Shaping a nanobody against Rpo7

A phenylalanine carried on a loop is the most distinctive residue of this site on the DNA-directed RNA polymerase subunit Rpo7. Around its ring lie acidic and basic side chains, a histidine, and a strand bearing serines and isoleucines. The binder is a nanobody of 119 residues, and each mutant is made from, and compared with, the best design so far, which we call the running best. All the structures and outcomes described here are computed, and none has been measured.

The target sequence is: MYQIVSVEDEIPVPPEKLNLEVEKAVKESLEEKFEGNINYNIGVILAVIEIEEIKEGFILPGDPSVHYPVKFKLLSWMPRDREIVQGEVVDITEFGAFIRCGALDGLVHISQVIDDYVSYDEKNSQLVGKQTRKILKEGDKVRARIISISFKEQSKLGLTMRQPLLGNLKWLTEEPSKAKTEKRKKKRKGRRKGKSG

The starting nanobody is: EVQLQESGGGLVQAGGSLRLSCAASGRLESFLFVGWFRQAPGKEREFVAEIDTSIGIPYYADSVKGRFTISRDNAKNTVYLQMNSLKPEDTAVYYCAATSPSTRHKYYWGQGTQVTVSS

A model of the two together, with the target as the first chain:
Amino acid sequence: MYQIVSVEDEIPVPPEKLNLEVEKAVKESLEEKFEGNINYNIGVILAVIEIEEIKEGFILPGDPSVHYPVKFKLLSWMPRDREIVQGEVVDITEFGAFIRCGALDGLVHISQVIDDYVSYDEKNSQLVGKQTRKILKEGDKVRARIISISFKEQSKLGLTMRQPLLGNLKWLTEEPSKAKTEKRKKKRKGRRKGKSG
Amino acid sequence: EVQLQESGGGLVQAGGSLRLSCAASGRLESFLFVGWFRQAPGKEREFVAEIDTSIGIPYYADSVKGRFTISRDNAKNTVYLQMNSLKPEDTAVYYCAATSPSTRHKYYWGQGTQVTVSS
């Protein structure tokens, strides 16, 4: 779930940024501190979107930076159960596939890859559906649903691809047939109406 | 080195139940998954069930869903497989298997326990 979070914090602006206008120096320092980071209470911090207030700066003994109390807004993404995500396969193992979903890691357990018996092909570092012959390898782009969320030692998403319209994006684009093409045309038309509803 | 010891195998009539245990030499929480695979004579080893040791999410092969239940006891460093409504097709050697974050490309394997389901 995407959200806008209001934050009050004290930001140290290092000496090398003091040649800039204060507002620009503060924004750059906030961006360096927050963007791309993960916070348990806020989620994945995507952007510093607005500085609401910069109070008077001050100096602490032994610290060359100027400290500014600031109020600002962040754009964040808090992952939620059942949310659809897209990512890239970064590792293939005997028990499943590791997926990079922005700043978070996800794991698709081998039982959740496709509706097929899946074998691990160690020689080629890939997962293969035995009946469908569908393949998942490192670098493939995937669409998955979140089925669990952990913020313990490593922030981790449990993922499934074993539902309609999920899986390796190559599987959706590599199997056009006259029957499937007709179904895809109907689904595209219905998907546009469904997104509107 | 990780050591896994299975127990609880045996002979049972179709429709019966068995409970397998797998005792690990280390803390269960240090693994990523702990679970069970099985191998019937002349067949490839196949996944049966695993449990994610962080959150406790279980995963099952389609052939055992609704009949088998995996669970864990962290205090005893033990994972259990409760097998109900057993069928002759469930006859196999059952292997405990575990992975960890540091060895995520390899399973550690137990020695196996025989489960035989008679008609």
């Amino acid at each position: 779930m995407y959200q806008i979070v209001s934050v009050e914090d004290e930001i140290p602006v290092p000496p090398e940024k003091l040649n800039l206008e204060v507002e620009k120096a503060v924004k750059e320092s906030l961006e360096e501190k927050f963007e791309g980071n993960i916070n348990y209470n806020i989620g994945v911090i995507l952007a510093v979107i607005e500085i609401e207030e910069i109070k008077e700066g001050f100096i602490l003994p032994g610290d060359p930076s100027v400290h500014y109390p600031v109020k600002f807004k962040l754009l964040s993404w808090m992952p939620r159960d059942r949310e659809i995500v897209q990512g890239e396969v970064v590792d293939i193992t005997e028990f499943g596939a590791f997926i990079r979903c922005g700043a978070l890691d996800g794991l698709v357990h081998i039982s959740q890859v496709i509706d097929d018996y899946v074998s691990y092909d160690e020689k080629n570092s890939q997962l293969v559906g035995k009946q469908t012959r569908k393949i998942l390898k490192e670098g493939d782009k995937v669409r998955a649903r979140i089925i669990s969320i952990s913020f313990k030692e490593q922030s981790k998403l449990g993922l499934t691809m074993r539902q309609p319209l999920l899986g390796n994006l190559k599987w959706l684009t590599e199997e056009p047939s006259k029957a499937k093409t007709e179904k895809r045309k109907k689904k595209r038309k219905g998907r546009r109406k469904g997104k509107s509803g | 080195e990780v050591q896994l010891q299975e127990s609880g195998g045996g002979l049972v009539q179709a429709g019966g139940s068995l409970r397998l245990s797998c005792a690990a030499s280390g803390r269960l929480e240090s693994f990523l998954f702990v679970g069970w695979f099985r191998q019937a004579p002349g067949k490839e080893r196949e996944f049966v069930a695993e449990i994610d040791t962080s959150i406790g999410i279980p995963y099952y092969a389609d052939s055992v869903k609704g009949r088998f239940t995996i669970s864990r006891d962290n205090a005893k460093n033990t994972v259990y497989l409760q097998m109900n409504s057993l069928k002759p097709e469930d006859t196999a050697v059952y292997y405990c298997a575990a992975t960890s974050p540091s060895t995520r490309h390899k399973y550690y394997w137990g020695q196996g326990t025989q489960v035989t389901v008679s008609s």

Numbering runs sequentially along each chain and follows no antibody scheme. In the starting model, the target's Phe95 is surrounded by residues from the binder's CDR1 and CDR3 loops. CDR2 reaches the target's His109, Gln112, Ser148, Ser150 and Lys156, and the framework adds contacts of its own.

We begin in CDR3 with Arg104→Ile, which is predicted to bind much more weakly. The binder's arginine forms a salt bridge with the target's Asp91 and lies against Phe95 and Phe98. Isoleucine is shorter and uncharged, and the mutant has no reliable modelled placement on the target. Losing the charge, the reach or both is a plausible cause.

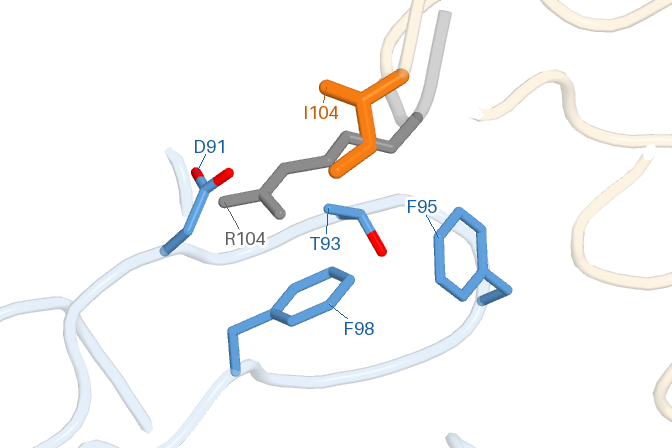
Arg104→Ile is laid onto the earlier pose near Asp91, Thr93, Phe95 and Phe98, with the old side chain gray, the new one orange and the target's residues blue. Only one of the repeated predictions is pictured each time, with dashes for its possible hydrogen bonds; only those that persist from model to model count as bonds in the text.

For Arg104→Leu, the predicted effect is also strongly negative. Leucine branches farther from the backbone than isoleucine, but it cannot pair with Asp91 either, and again no dependable pose emerges. The two results suggest that a hydrophobic side chain alone does not replace arginine here, even beside aromatic rings. Arg104 stays.

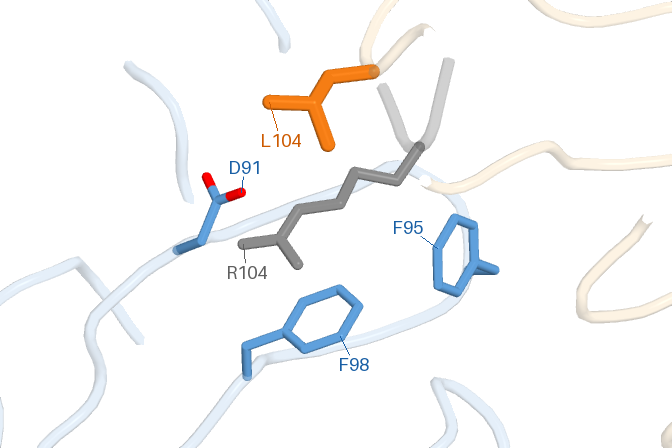
Arg104→Leu is overlaid on the earlier pose, with the target's Asp91, Phe95 and Phe98.

In CDR2, Asp52→Asn is predicted to bind far more weakly. The binder's aspartate makes a salt bridge with the target's Lys156, whereas the asparagine mutant cannot be placed with confidence. Because the amide keeps nearly the same size and shape, we can infer that the negative charge is what matters.

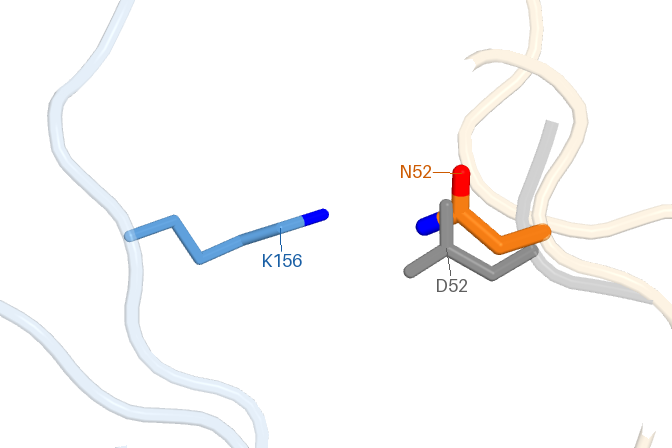
Asp52→Asn is set onto the earlier pose beside the target's Lys156.

Tyr59→Lys, also in CDR2, has a large negative predicted effect. The tyrosine ring rests against the target's His109 and Gln112. Lysine substitutes a flexible, charged chain for that flat surface, and the binding arrangement becomes uncertain. The ring probably supplies packing that a narrow chain cannot.

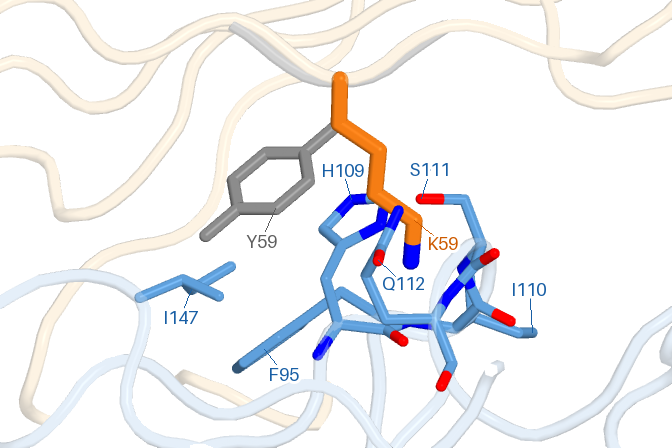
Tyr59→Lys is superimposed on the earlier pose among target residues including His109, Ser111 and Gln112.

The CDR2 mutant Ile57→Gln is predicted to bind more tightly. Both side chains lie against the target's Ser148, while elsewhere a salt bridge from framework Glu44 to the target's Lys130 disappears. A polar amide may suit the neighborhood of a serine better than a hydrocarbon does, but no new hydrogen bond appears and the contacts do not explain the gain. Gln57 is carried forward in the new running best.

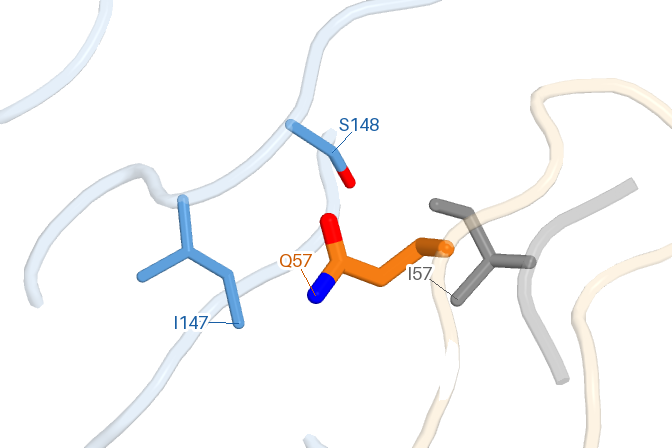
Ile57→Gln is shown with the target's Ile147 and Ser148.

Nearby, Ile55→Leu is predicted to bind much more weakly. The isoleucine touches the target's Ser150, and leucine touches Ile149 and Lys156 as well. Wider contact is therefore no guarantee of a better design, and it does not account for this result. Perhaps isoleucine's branch next to the backbone helps CDR2 hold its shape.

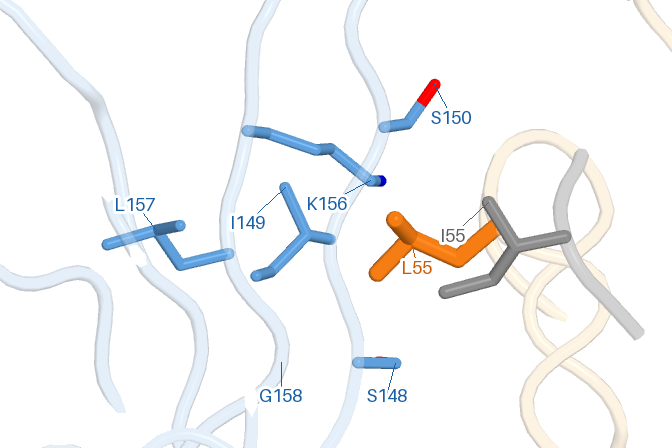
Ile55→Leu is shown near target residues including Ile149, Ser150 and Lys156.

With Ser54→Leu, the predicted effect is negative. In the running best, this CDR2 serine forms a hydrogen bond with the target's Lys156. Leucine cannot make that bond and only grazes Ser150, Gln154 and Lys156. It seems to give up a polar interaction for very little packing.

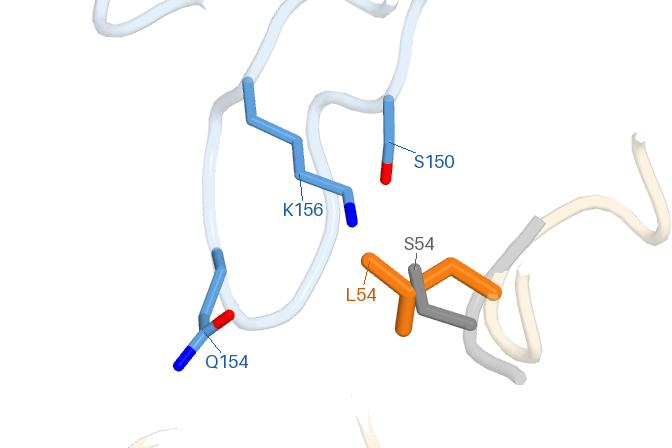
Ser54→Leu appears with the target's Ser150, Gln154 and Lys156.

Ser54→Glu is predicted to bind about as tightly as the running best. In place of the serine's hydrogen bond, glutamate makes a salt bridge with Lys156, and it also hydrogen bonds to the target's Ser150 and lies against Lys152. The cost of ordering and desolvating a long, charged side chain may offset these additions. The position appears to favor a polar partner for Lys156, and Ser54 is retained.

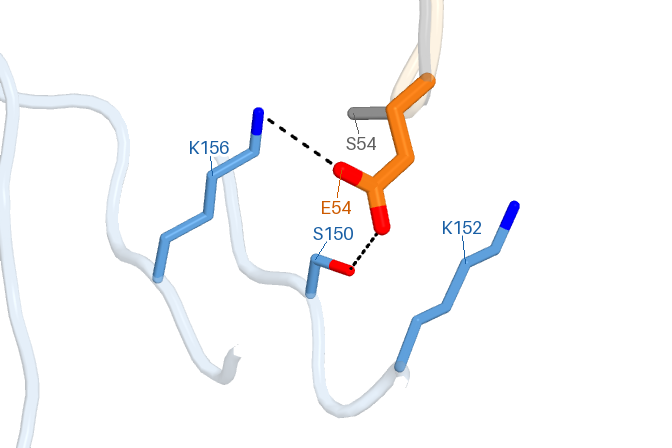
Ser54→Glu appears with the target's Ser150, Lys152 and Lys156.

For Ile55→Asn, the predicted effect is strongly negative. A polar amide replaces the hydrocarbon that rests on the target's Ser150, and the model finds no convincing pose. Since leucine also fares badly, hydrophobicity alone cannot be the requirement. Both substitutions remove the branch beside the backbone, which is consistent with a need for isoleucine's particular shape.

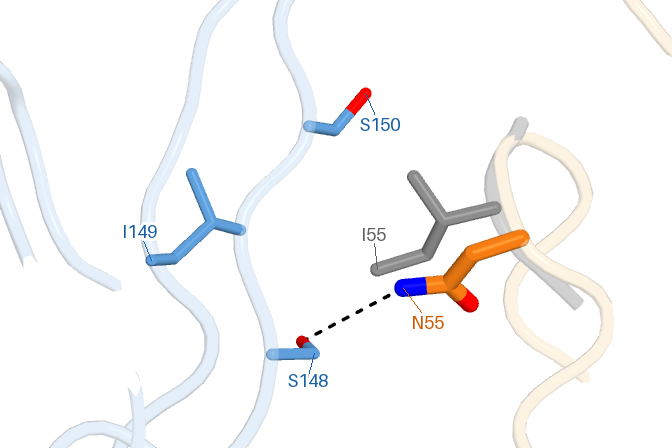
Ile55→Asn is shown with the target's Ser148, Ile149 and Ser150.

Tyr59→Thr is predicted to bind far more weakly. Threonine keeps a hydroxyl group but lacks the ring that spans the target's His109 and Gln112, and this mutant's placement is also unreliable. Together with the lysine result, this points to the broad aromatic surface as the useful feature.

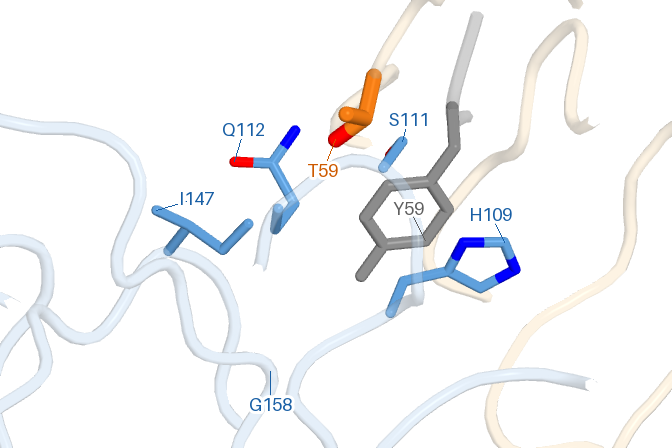
Tyr59→Thr is shown among target residues including His109, Ser111 and Gln112.

In CDR1, the predicted effect of Leu32→Tyr is roughly neutral. Leucine contacts the target's Phe95, and tyrosine extends that contact to Phe98. The binder's Arg104 meanwhile loses its contact with Phe98, and its Arg27 gains a salt bridge with the target's Glu153. Gains and losses may simply cancel, and Leu32 remains.

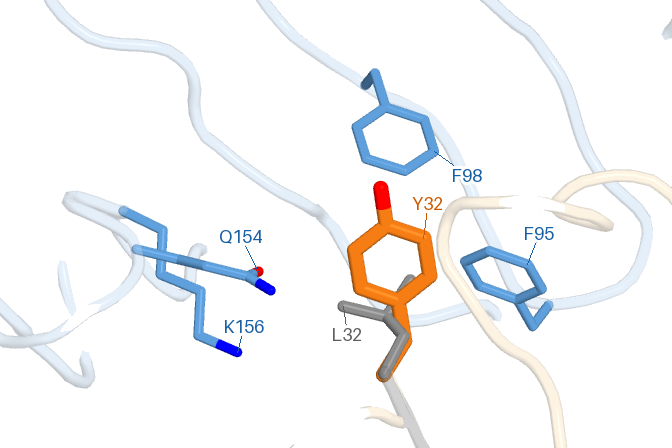
Leu32→Tyr is drawn with the target's Phe95, Phe98, Gln154 and Lys156.

In CDR3, Tyr107→Arg is predicted to bind more tightly. The tyrosine lies against the target's Glu94 and Phe95. Arginine gives up Phe95 but stays against Glu94 and forms a salt bridge with it, while the binder's Glu50 gains packing against the target's His109. A complementary charge probably serves this acidic spot better than another ring does. Arg107 joins Gln57 in the running best.

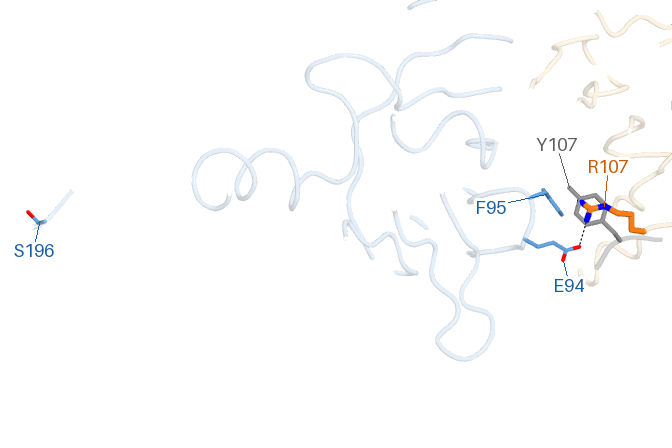
Tyr107→Arg is drawn with the target's Glu94 and Phe95.

Thr99→Ser, in the same loop, leaves predicted binding essentially unchanged. Serine still touches the target's Phe95 despite having one methyl group fewer. The binder's His105 gains a hydrogen bond to the target's Tyr120, Arg107 trades its salt bridge with Glu94 for a backbone hydrogen bond, and Glu50 loses its packing on His109. The methyl group appears dispensable, but removing it brings no clear benefit, so Thr99 is kept.

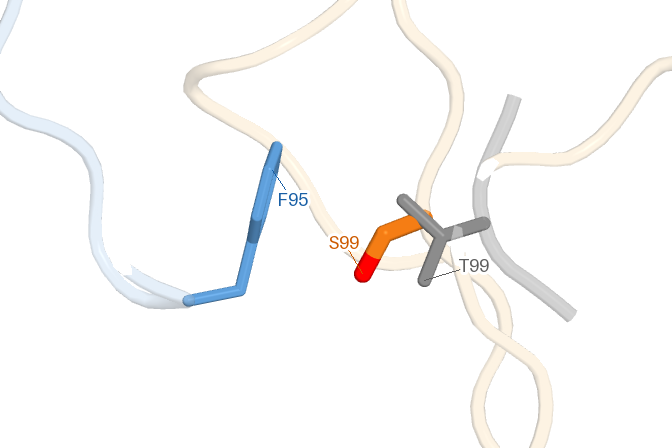
Thr99→Ser is shown beside the target's Phe95.

The predicted effect of Phe33→Leu, in CDR1, is positive. Phenylalanine contacts the target's Phe95, Leu107 and His109. Leucine keeps Phe95 and His109 but no longer reaches Leu107, and the binder's Glu50 stops packing on His109. Lost contacts do not explain a gain, though a smaller hydrophobic side chain may fit this space with less strain. Leu33 is carried forward.

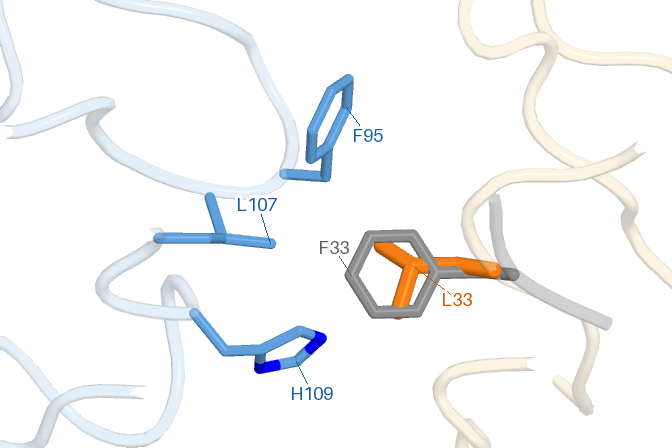
Phe33→Leu is shown with the target's Phe95, Leu107 and His109.

Leu32→Tyr, now made alongside Arg107 and Leu33, is predicted to bind more weakly. Where leucine touches the target's Phe95, tyrosine also reaches Phe98, Leu107 and Lys156. The binder shifts on the target, however, and its His105 loses contact with Phe95 and Phe98. The larger ring seems to compete with CDR3 for this aromatic patch, as it did with Arg104 earlier. A substitution that is neutral in one background can thus be costly in another, and Leu32 stays.

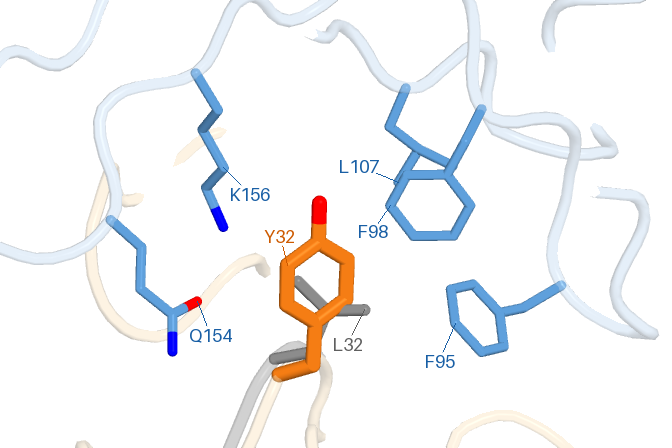
Leu32→Tyr is shown among target residues including Phe95, Phe98, Leu107 and Lys156.

Tyr59→Trp has a negative predicted effect. Tryptophan preserves the packing against the target's His109 and Gln112, but the binder's Leu33 loses its contact with His109. The setback is smaller than those seen with lysine and threonine in earlier backgrounds. This suggests that an aromatic ring is useful here and that tyrosine is closer to the size the space allows.

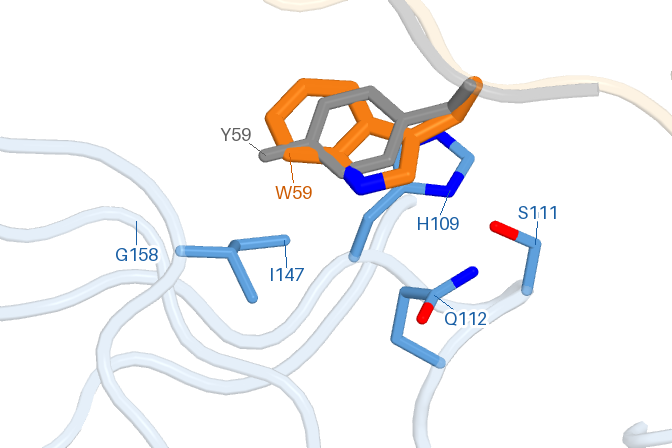
Tyr59→Trp is shown among target residues including His109, Ser111 and Gln112.

The best design overall is Phe33→Leu/Ile57→Gln/Tyr107→Arg. It is predicted to bind much more tightly than the starting nanobody, although confidence in its modelled interface is only moderate.

Its sequence is: EVQLQESGGGLVQAGGSLRLSCAASGRLESFLLVGWFRQAPGKEREFVAEIDTSIGQPYYADSVKGRFTISRDNAKNTVYLQMNSLKPEDTAVYYCAATSPSTRHKRYWGQGTQVTVSS

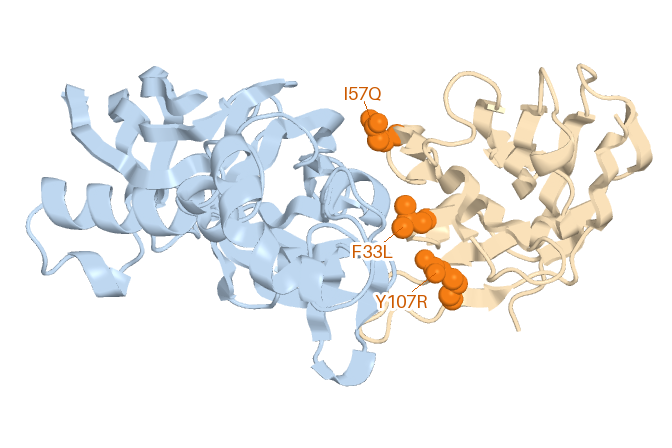
The whole final complex is shown with the target pale blue, the binder pale orange and the side chains that differ from the start as orange spheres.

What the predictions favor on this target is closely fitted packing flanked by complementary charges. The target's Phe95 is covered by the binder's Leu32, Leu33, Thr99 and His105, with leucine preferred to an aromatic ring at both CDR1 positions in the final background. His109 and Gln112 are best met by tyrosine at binder position 59, with Glu50 hydrogen bonding to His109. Along the target strand from Ile147 to Ser150, the binder does best with isoleucine at 55 and glutamine at 57.

Among the charges, the predictions favor an acid at binder position 52 and a polar residue at 54 for the target's Lys156, and arginine at 107 for Glu94. They also favor keeping Arg104, which pairs with Asp91 at the start, although that contact is absent from the final model. The changes to avoid are neutralizing Asp52, placing aliphatic residues at 54 or 104, altering the shape of Ile55, removing or enlarging the ring at 59, and adding bulk at 32 that draws CDR3 away from Phe95 and Phe98.